# Reshaping a helical minibinder against a flavodoxin-like protein

The starting design is a 77-residue minibinder that lays two helices against its target, a flavodoxin-like domain-containing protein from Oscillospiraceae.

Target sequence: MKYKMTVLYYSKAGNAEALARAIAREQQTKGDQIPPAYPCEAQKLLLIGLETNKAVDKQVNAFVRDLNPNRTKNVAFFCAGDDVSKLDELKSILKGNGVNVLDDVFTCQVKGGLFKAGKVSDEDIKKAVAWSNKVVDSLL

Starting binder: NLPPSARADERDERIYMRNYREFQQYLQALQQQLQQAKQQGGSGQQIQNLQRRIQFAREDMRFDKEKYMQRRRERQQ

Co-folded model of the target and the binder:
Amino acid sequence: MKYKMTVLYYSKAGNAEALARAIAREQQTKGDQIPPAYPCEAQKLLLIGLETNKAVDKQVNAFVRDLNPNRTKNVAFFCAGDDVSKLDELKSILKGNGVNVLDDVFTCQVKGGLFKAGKVSDEDIKKAVAWSNKVVDSLL
Amino acid sequence: NLPPSARADERDERIYMRNYREFQQYLQALQQQLQQAKQQGGSGQQIQNLQRRIQFAREDMRFDKEKYMQRRRERQQ
Repeated sequence: MKYKMTVLYYSKAGNAEALARAIAREQQTKGDQIPPAYPCEAQKLLLIGLETNKAVDKQVNAFVRDLNPNRTKNVAFFCAGDDVSKLDELKSILKGNGVNVLDDVFTCQVKGGLFKAGKVSDEDIKKAVAWSNKVVDSLL
Repeated sequence: NLPPSARADERDERIYMRNYREFQQYLQALQQQLQQAKQQGGSGQQIQNLQRRIQFAREDMRFDKEKYMQRRRERQQ
């Protein structure tokens, strides 16, 4: 039986949203932005998607500070961008609250053109989906 | 003692009905927030954000139903 999970994202450029939407469809579960419209309770897994080109927004920090094992047992991160140092504080907060943080983090490079903001590619989306299957299967 | 295909159908139906209830709660929360934003003079960006998320929820509910129906059809072949 598939366990309870939710896919969440914070996305100003739309890149984390694109990854999260594809992951949520593959996993046949809810996807929403942070802060989510419906509280997450009794989840086995939250997949949290961020964009690493900017500092972590305080809404994301506040959401993570309120997470505990009653709300979710496990968190895994996926990123539009490759600066995983942006996750350090969030991971520390989650571990301090007793939430298991999975080591397997999805990253991709977000490259733009000379006059256009970068976009995640269809290939990056396919890789993020494959990553999500691996993470979900690891907790069965 | 149900046959293997009937047990699989029953499990898939339970999962689908659980997902449907969760999607409905999510959709209802978004619709309530949209109504509140309109009544309280929310920004165009806030309203568009909520409308976009409602659209996503409806698309995801439809996709989940289609996958469920496809699995049932495949077992009947």

Helix 1 mostly follows the target's loops, with binder N19, E22, F23 and Y26 along target Q28 to D32, and binder Q25, A29, L30 and Q33 around target A37 and Y38. Helix 2 is rich in charge pairs: binder R52 and R53 meet target E17 and D32, while binder E59 and D60 meet target R21 and R25.

All structures and outcomes here come from a structural model, so they are plausible predictions that no measurement has verified. Each mutant is made from, and compared with, the best design so far, called the incumbent. Replacements always refer to the binder.

## Mutant 1

What do R18->Q and F23->Y do to the starting design?

Prediction: The modelled interaction gets weaker. Binder R18 only grazes target M1, K2 and K4, whereas glutamine rests against K4. Binder F23 lies against target T29 and K30; tyrosine hydrogen-bonds to their backbone but keeps only the K30 packing. The new bonds may not repay the lost packing, though neither replacement is tested alone.

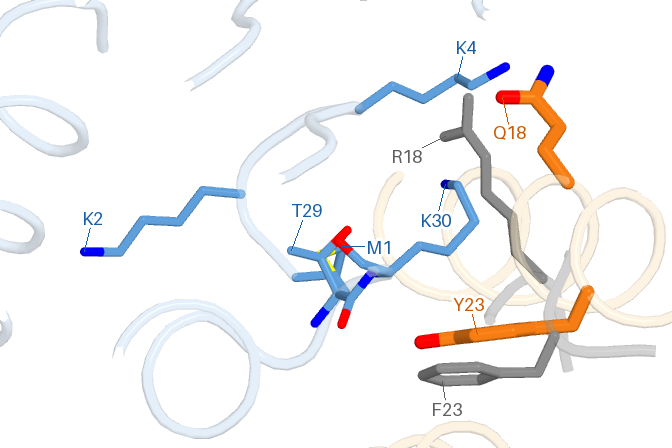
F23->Y and R18->Q near target M1, K2, K4, T29 and K30, with old side chains gray, new ones orange and target residues blue. Only one of the repeated predictions is pictured each time, with dashes for its possible hydrogen bonds; the description keeps to bonds found in a majority of the models.

## Mutant 2

How does the complex respond to F23->W and Y26->Q?

Prediction: The pair is predicted to destabilize it severely. In the incumbent, binder F23 covers target T29 and K30, and binder Y26 hydrogen-bonds to target D32 and the G31 backbone. The mutant cannot be placed reliably, so its contacts are unknown. Tryptophan may be too bulky here.

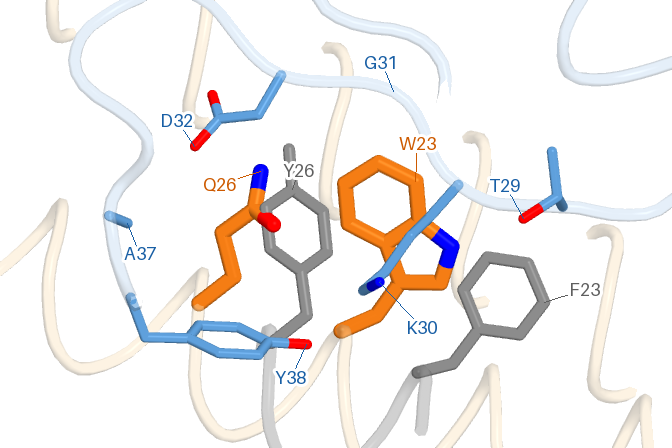
Y26->Q and F23->W beside target T29 to D32, A37 and Y38.

## Mutant 3

What follows from N49->G and D64->E?

Prediction: Predicted binding is much weaker. Binder N49 and D64 hydrogen-bond to target Q33 and Q28, respectively, and no trustworthy arrangement emerges once they are replaced. Glycine removes a bonding side chain and tends to loosen helices, while glutamate pushes a charge farther out. Either could contribute.

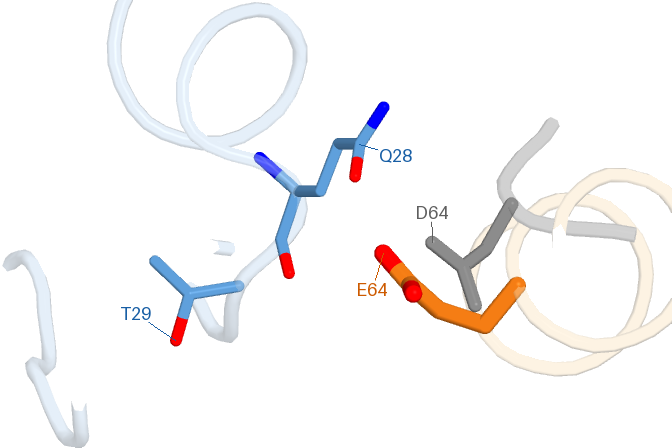
D64->E beside target Q28 and T29.

## Mutant 4

What is the effect of combining Y26->Q, Q45->E and F63->Y?

Prediction: The combination is predicted to be strongly deleterious. Binder position 26 trades its contacts with target G31, D32 and A37 for packing against Y38. Position 45, previously unengaged, gains a salt bridge to target K12, and the ring at 63 stays on target R25. Elsewhere, binder E22, F23 and D64 lose contacts with target K30, T29 and Q28, which plausibly outweighs the new bridge.

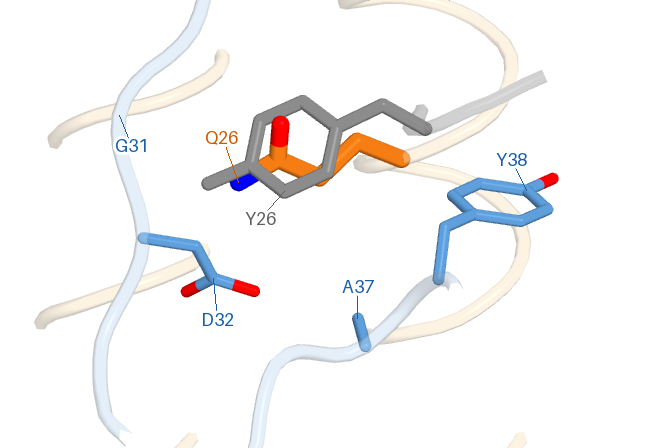
Y26->Q with target G31, D32, A37 and Y38.

## Mutant 5

How do R18->N and L30->I fare?

Prediction: They are predicted to be neutral and are not carried forward. Binder position 18 gives up its faint touch on target M1, K2 and K4, while isoleucine at 30 sits against target A37 as leucine does. The arginine seems dispensable in this design.

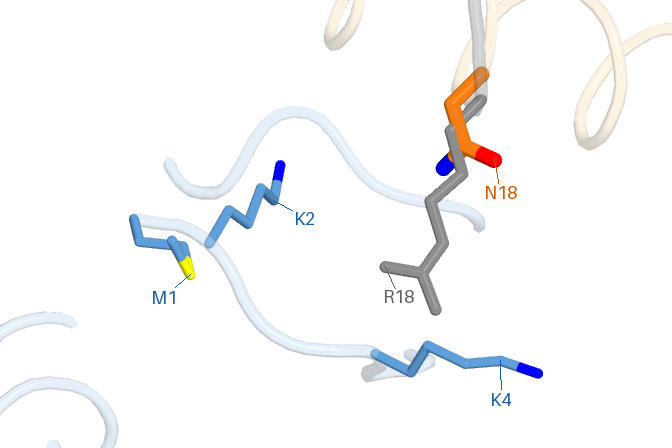
R18->N near target M1, K2 and K4.

## Mutant 6

What happens with R18->F and R52->A?

Prediction: The modelled interaction becomes far weaker. Alanine cannot keep binder R52's salt bridge to target E17, and the mutant has no dependable placement. Since mutant 5 tolerates losing binder R18, the missing bridge is a reasonable suspect, although phenylalanine near the target's N-terminal lysines could also be costly.

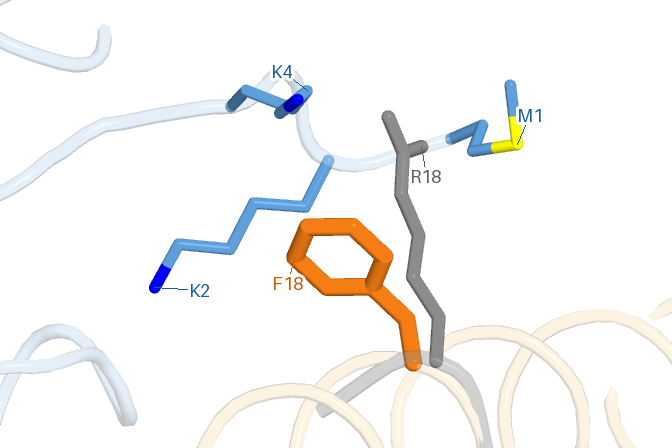
R18->F superimposed near target M1, K2 and K4.

## Mutant 7

Where do E22->S, A29->D and E59->V leave the design?

Prediction: They are predicted to destabilize the complex greatly. They remove the acids that pair with target K30, R21 and R25, and put a charge where binder A29 meets nonpolar target A37. Each is a plausible liability, but the mutant's position is too uncertain to reveal new contacts.

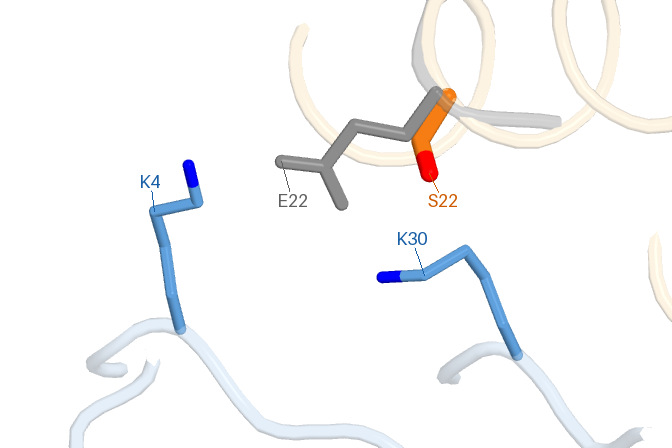
E22->S superimposed near target K4 and K30.

## Mutant 8

What comes of I15->N, Y26->Q and F63->Y?

Prediction: Predicted binding is stronger, and this mutant becomes the incumbent. Binder position 15 stays peripheral, brushing target M1 as well as K2. Glutamine at 26 keeps the hydrogen bond to the target's G31 backbone but drops the D32 and A37 contacts. Tyrosine at 63 remains on target R25, and binder A29 gains packing against target Y38.

Mutant 4 shares the replacements at 26 and 63, so the difference lies in adding I15->N, omitting Q45->E, or both. The contacts do not clearly explain the gain.

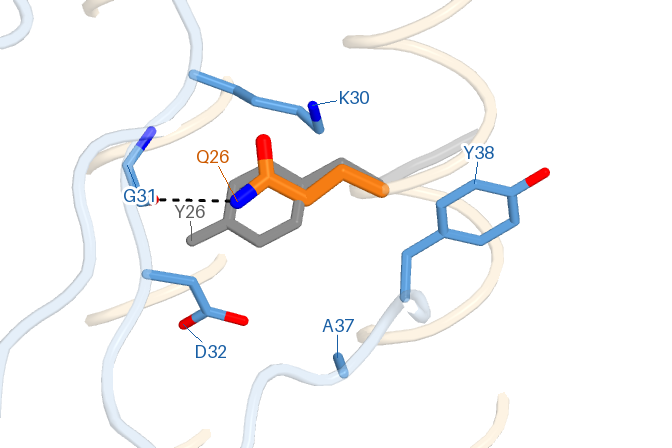
Y26->Q among target K30, G31, D32, A37 and Y38.

## Mutant 9

How does the incumbent respond to N49->A and D64->E?

Prediction: The modelled interaction weakens sharply. Alanine loses the hydrogen bond to target Q33, and glutamate only skims target Q28, to which aspartate bonds. Binder N19, A29 and D60 also lose contacts with target Q28, Y38 and R25. Alanine favors helices, so glycine's flexibility is unlikely to be the whole explanation for mutant 3.

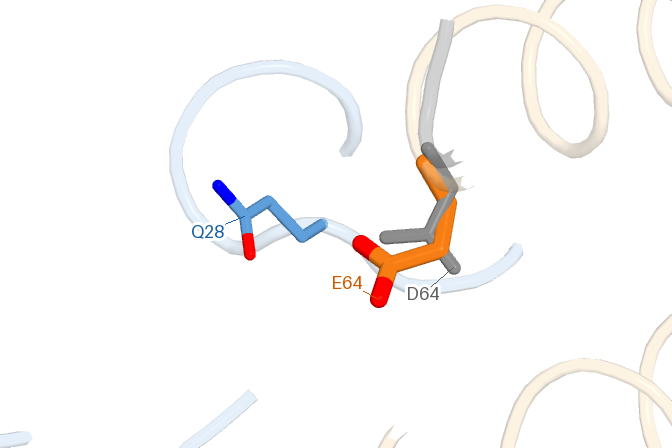
D64->E next to target Q28.

## Mutant 10

What do F56->I and D64->V do together?

Prediction: They are predicted to stabilize the complex, and both enter the incumbent. Isoleucine at 56 keeps the packing against target R21 but gives up that against E17. Valine at 64 replaces a hydrogen bond to target Q28 with packing. Binder N19 now also touches target M1, while binder R52 comes close to the like charge of target R21. Valine may help because it is cheaper to shield from water than aspartate, but its share is not isolated.

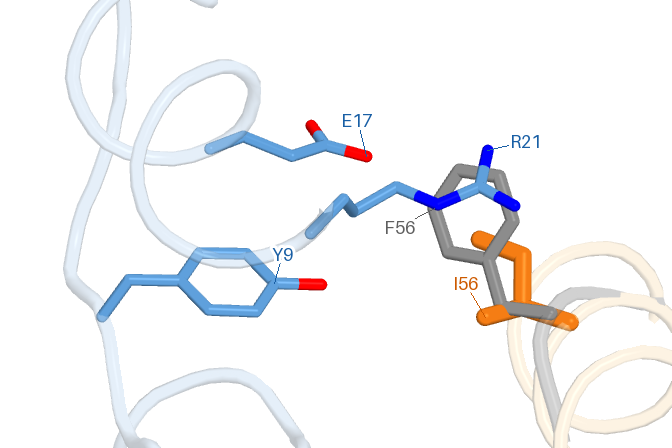
F56->I with target Y9, E17 and R21.

## Mutant 11

What results from N15->L, V64->N and K67->Y?

Prediction: The set is predicted to be highly deleterious. In the incumbent, binder N15 now hydrogen-bonds to the backbone of target M1; leucine cannot, and leans on target K2. Asparagine at 64 retains little of valine's contact with target Q28, although tyrosine at 67 packs there as lysine does. Binder R71 loses its bond to target Q28, and binder N19 and E22 lose packing, suggesting a wider loosening.

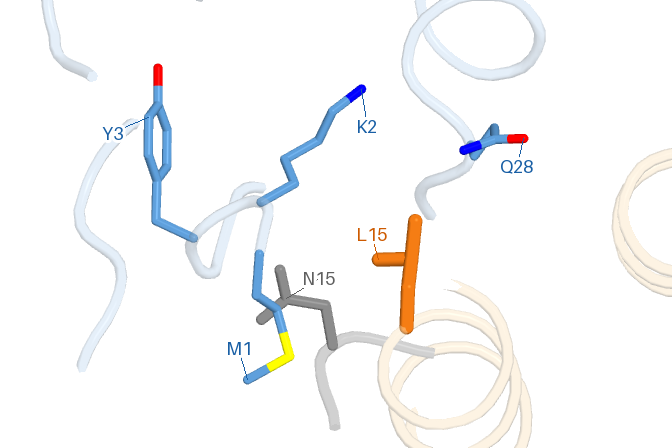
N15->L near target M1, K2, Y3 and Q28.

## Mutant 12

How do R53->E and V64->F affect the complex?

Prediction: Predicted binding is far weaker. Binder R53 pairs with target D32 and lies against target Q33, so an acid here would probably be repelled. Phenylalanine might also crowd valine's spot on target Q28. With no reliable structure for the mutant, both remain inferences.

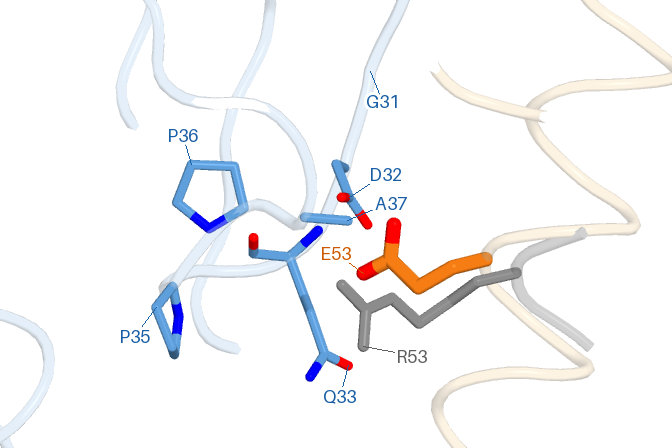
R53->E superimposed near target G31 to Q33 and P35 to A37.

## Mutant 13

What is the outcome of N15->K, N49->H and D60->E?

Prediction: The complex is predicted to be much less stable. Lysine at 15 swaps the backbone bond to target M1 for packing against M1 and Q28, and histidine at 49 loses the bond to target Q33. Glutamate at 60 bridges to target R21 as well as R25. Binder Y16 and R53 gain contacts, but binder R18, N19 and E22 lose links to target K4 and M1. The lost interactions apparently matter more than the added ones.

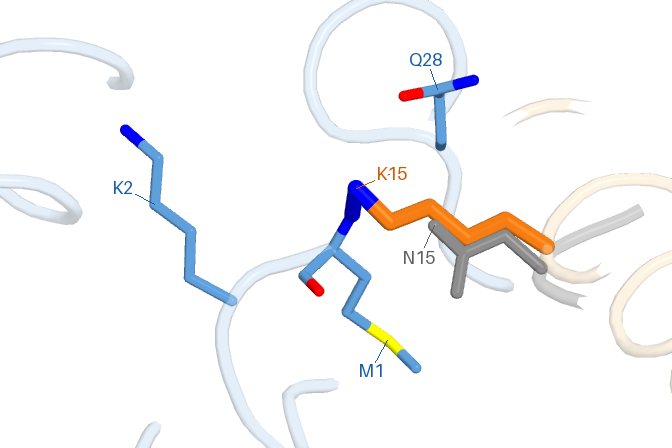
N15->K in an overlay with target M1, K2 and Q28.

## Mutant 14

What changes with E22->Y and V64->T?

Prediction: The modelled interaction gets much weaker. Binder E22 forms salt bridges with target K4 and K30; tyrosine rests against target K30 and Y38 but offers no charge. Threonine, though shaped like valine, has no lasting contact with target Q28. Neighboring helix 1 contacts also rearrange. Both the charge at 22 and the nonpolar surface at 64 may matter.

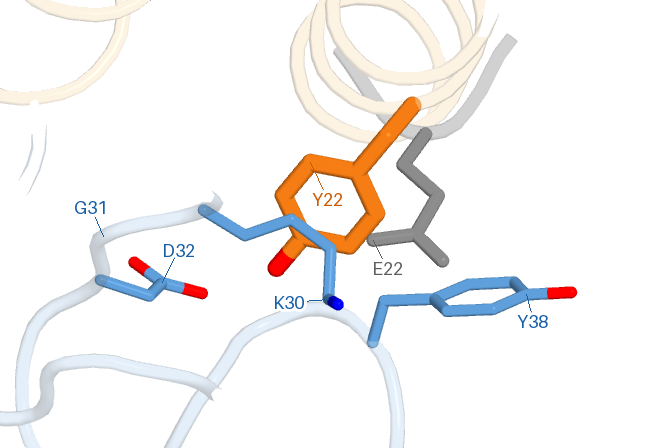
E22->Y in an overlay with target K30, G31, D32 and Y38.

## Mutant 15

How does a mutant with R53->E, Y63->R and V64->D compare?

Prediction: Its predicted binding is greatly weakened. The binder sits differently, with position 53 released from target D32 and Q33. Position 63 leaves target R25 to bond with the backbone of target A13 and G118, and position 64 leaves target Q28 for the fringe of S11 and K12. Like charges facing target D32 and R25 probably disfavor the original placement.

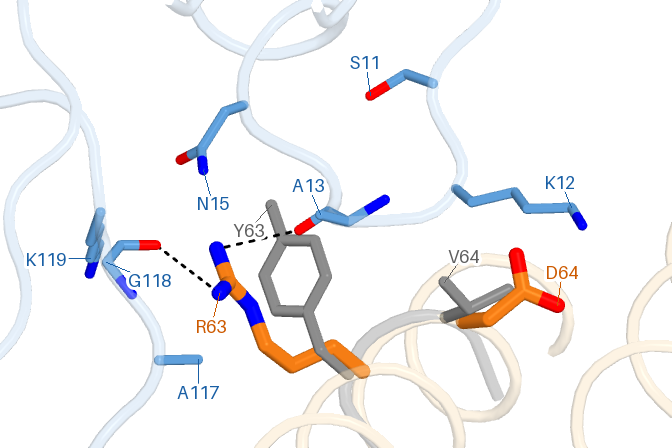
Y63->R and V64->D in an overlay with target S11, K12, A13 and G118.

## Mutant 16

What do R18->L, F23->N and Q25->R bring?

Prediction: They are predicted to be severely deleterious. Binder R18 rests on target K4 in this incumbent, and leucine loses that contact. Asparagine at 23 scarcely reaches target T29 and K30, which the ring covers. Arginine at 25 keeps the packing against target Y38 but not the hydrogen bond. Binder E22 also loses its bridge to target K4. Removing the ring may be costly, but the replacements cannot be separated.

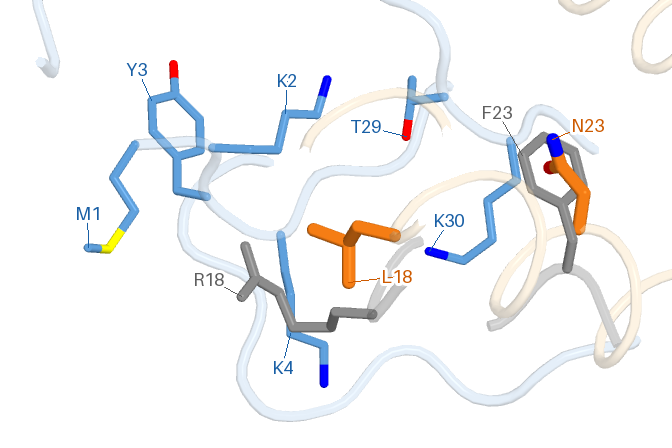
F23->N and R18->L near target M1 to K4, T29 and K30.

## Mutant 17

What follows from R53->H and E59->N?

Prediction: A large destabilization is predicted. Binder R53 and E59 pair with target D32 and R21, and the shorter, largely uncharged replacements are unlikely to maintain those bridges. No credible placement is available to check this.

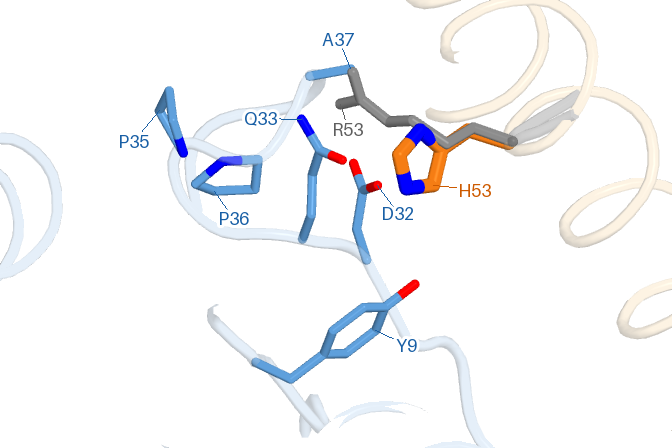
R53->H superimposed near target Y9, D32, Q33 and P35 to A37.

## Mutant 18

How do E13->R, Q25->M and V64->I fare?

Prediction: Predicted binding is essentially unchanged, so the incumbent stays. Binder position 13 has no steady contact either way. Methionine at 25 lies against target Y38 without glutamine's hydrogen bond, and isoleucine at 64 reaches target T29 as well as Q28. Binder N15, R53 and D60 gain contacts while K67 loses its packing. Preserving packing at 25 and 64 may be enough.

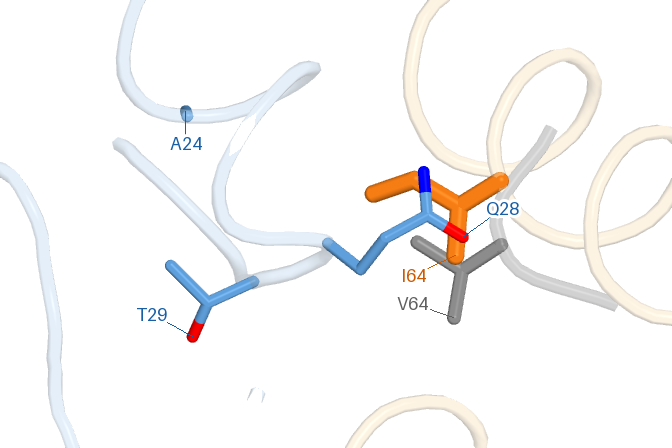
V64->I beside target A24, Q28 and T29.

## The resulting design

The best design is mutant 10, which carries I15->N, Y26->Q, F56->I, F63->Y and D64->V. Its predicted binding is much stronger than that of the start, and its interface is modelled with confidence.

Final binder: NLPPSARADERDERNYMRNYREFQQQLQALQQQLQQAKQQGGSGQQIQNLQRRIQIAREDMRYVKEKYMQRRRERQQ

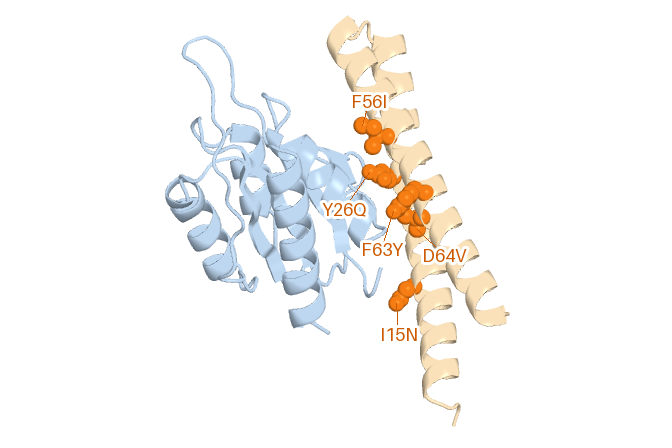
The whole final complex, with the target pale blue, the binder pale orange and side chains that differ from the start as orange spheres.

## What this target wants

The predictions favor complementary charges: binder E22 facing target K4 and K30, binder R52 and R53 facing target E17 and D32, and binder E59 and D60 facing target R21 and R25. They also favor amides for hydrogen bonding, with binder N15, N19 and Q26 reaching the target backbone at M1, Q28 and G31, and binder N49 reaching target Q33.

For packing, the favored binder has phenylalanine at 23 over target T29 and K30, small or aliphatic residues at 29 and 30 on target A37, and glutamine or methionine at 25 on target Y38. On helix 2, it has isoleucine at 56 and a ring at 63 against the target's arginines, and valine or isoleucine at 64 on target Q28.

Because replacements come in groups, these preferences are inferences. The predictions argue against removing or reversing the paired charges, replacing binder F23 or N49, and putting polar or aromatic residues at 64. A new salt bridge or hydrogen bond is no sign of stronger predicted binding when established contacts are lost along with it.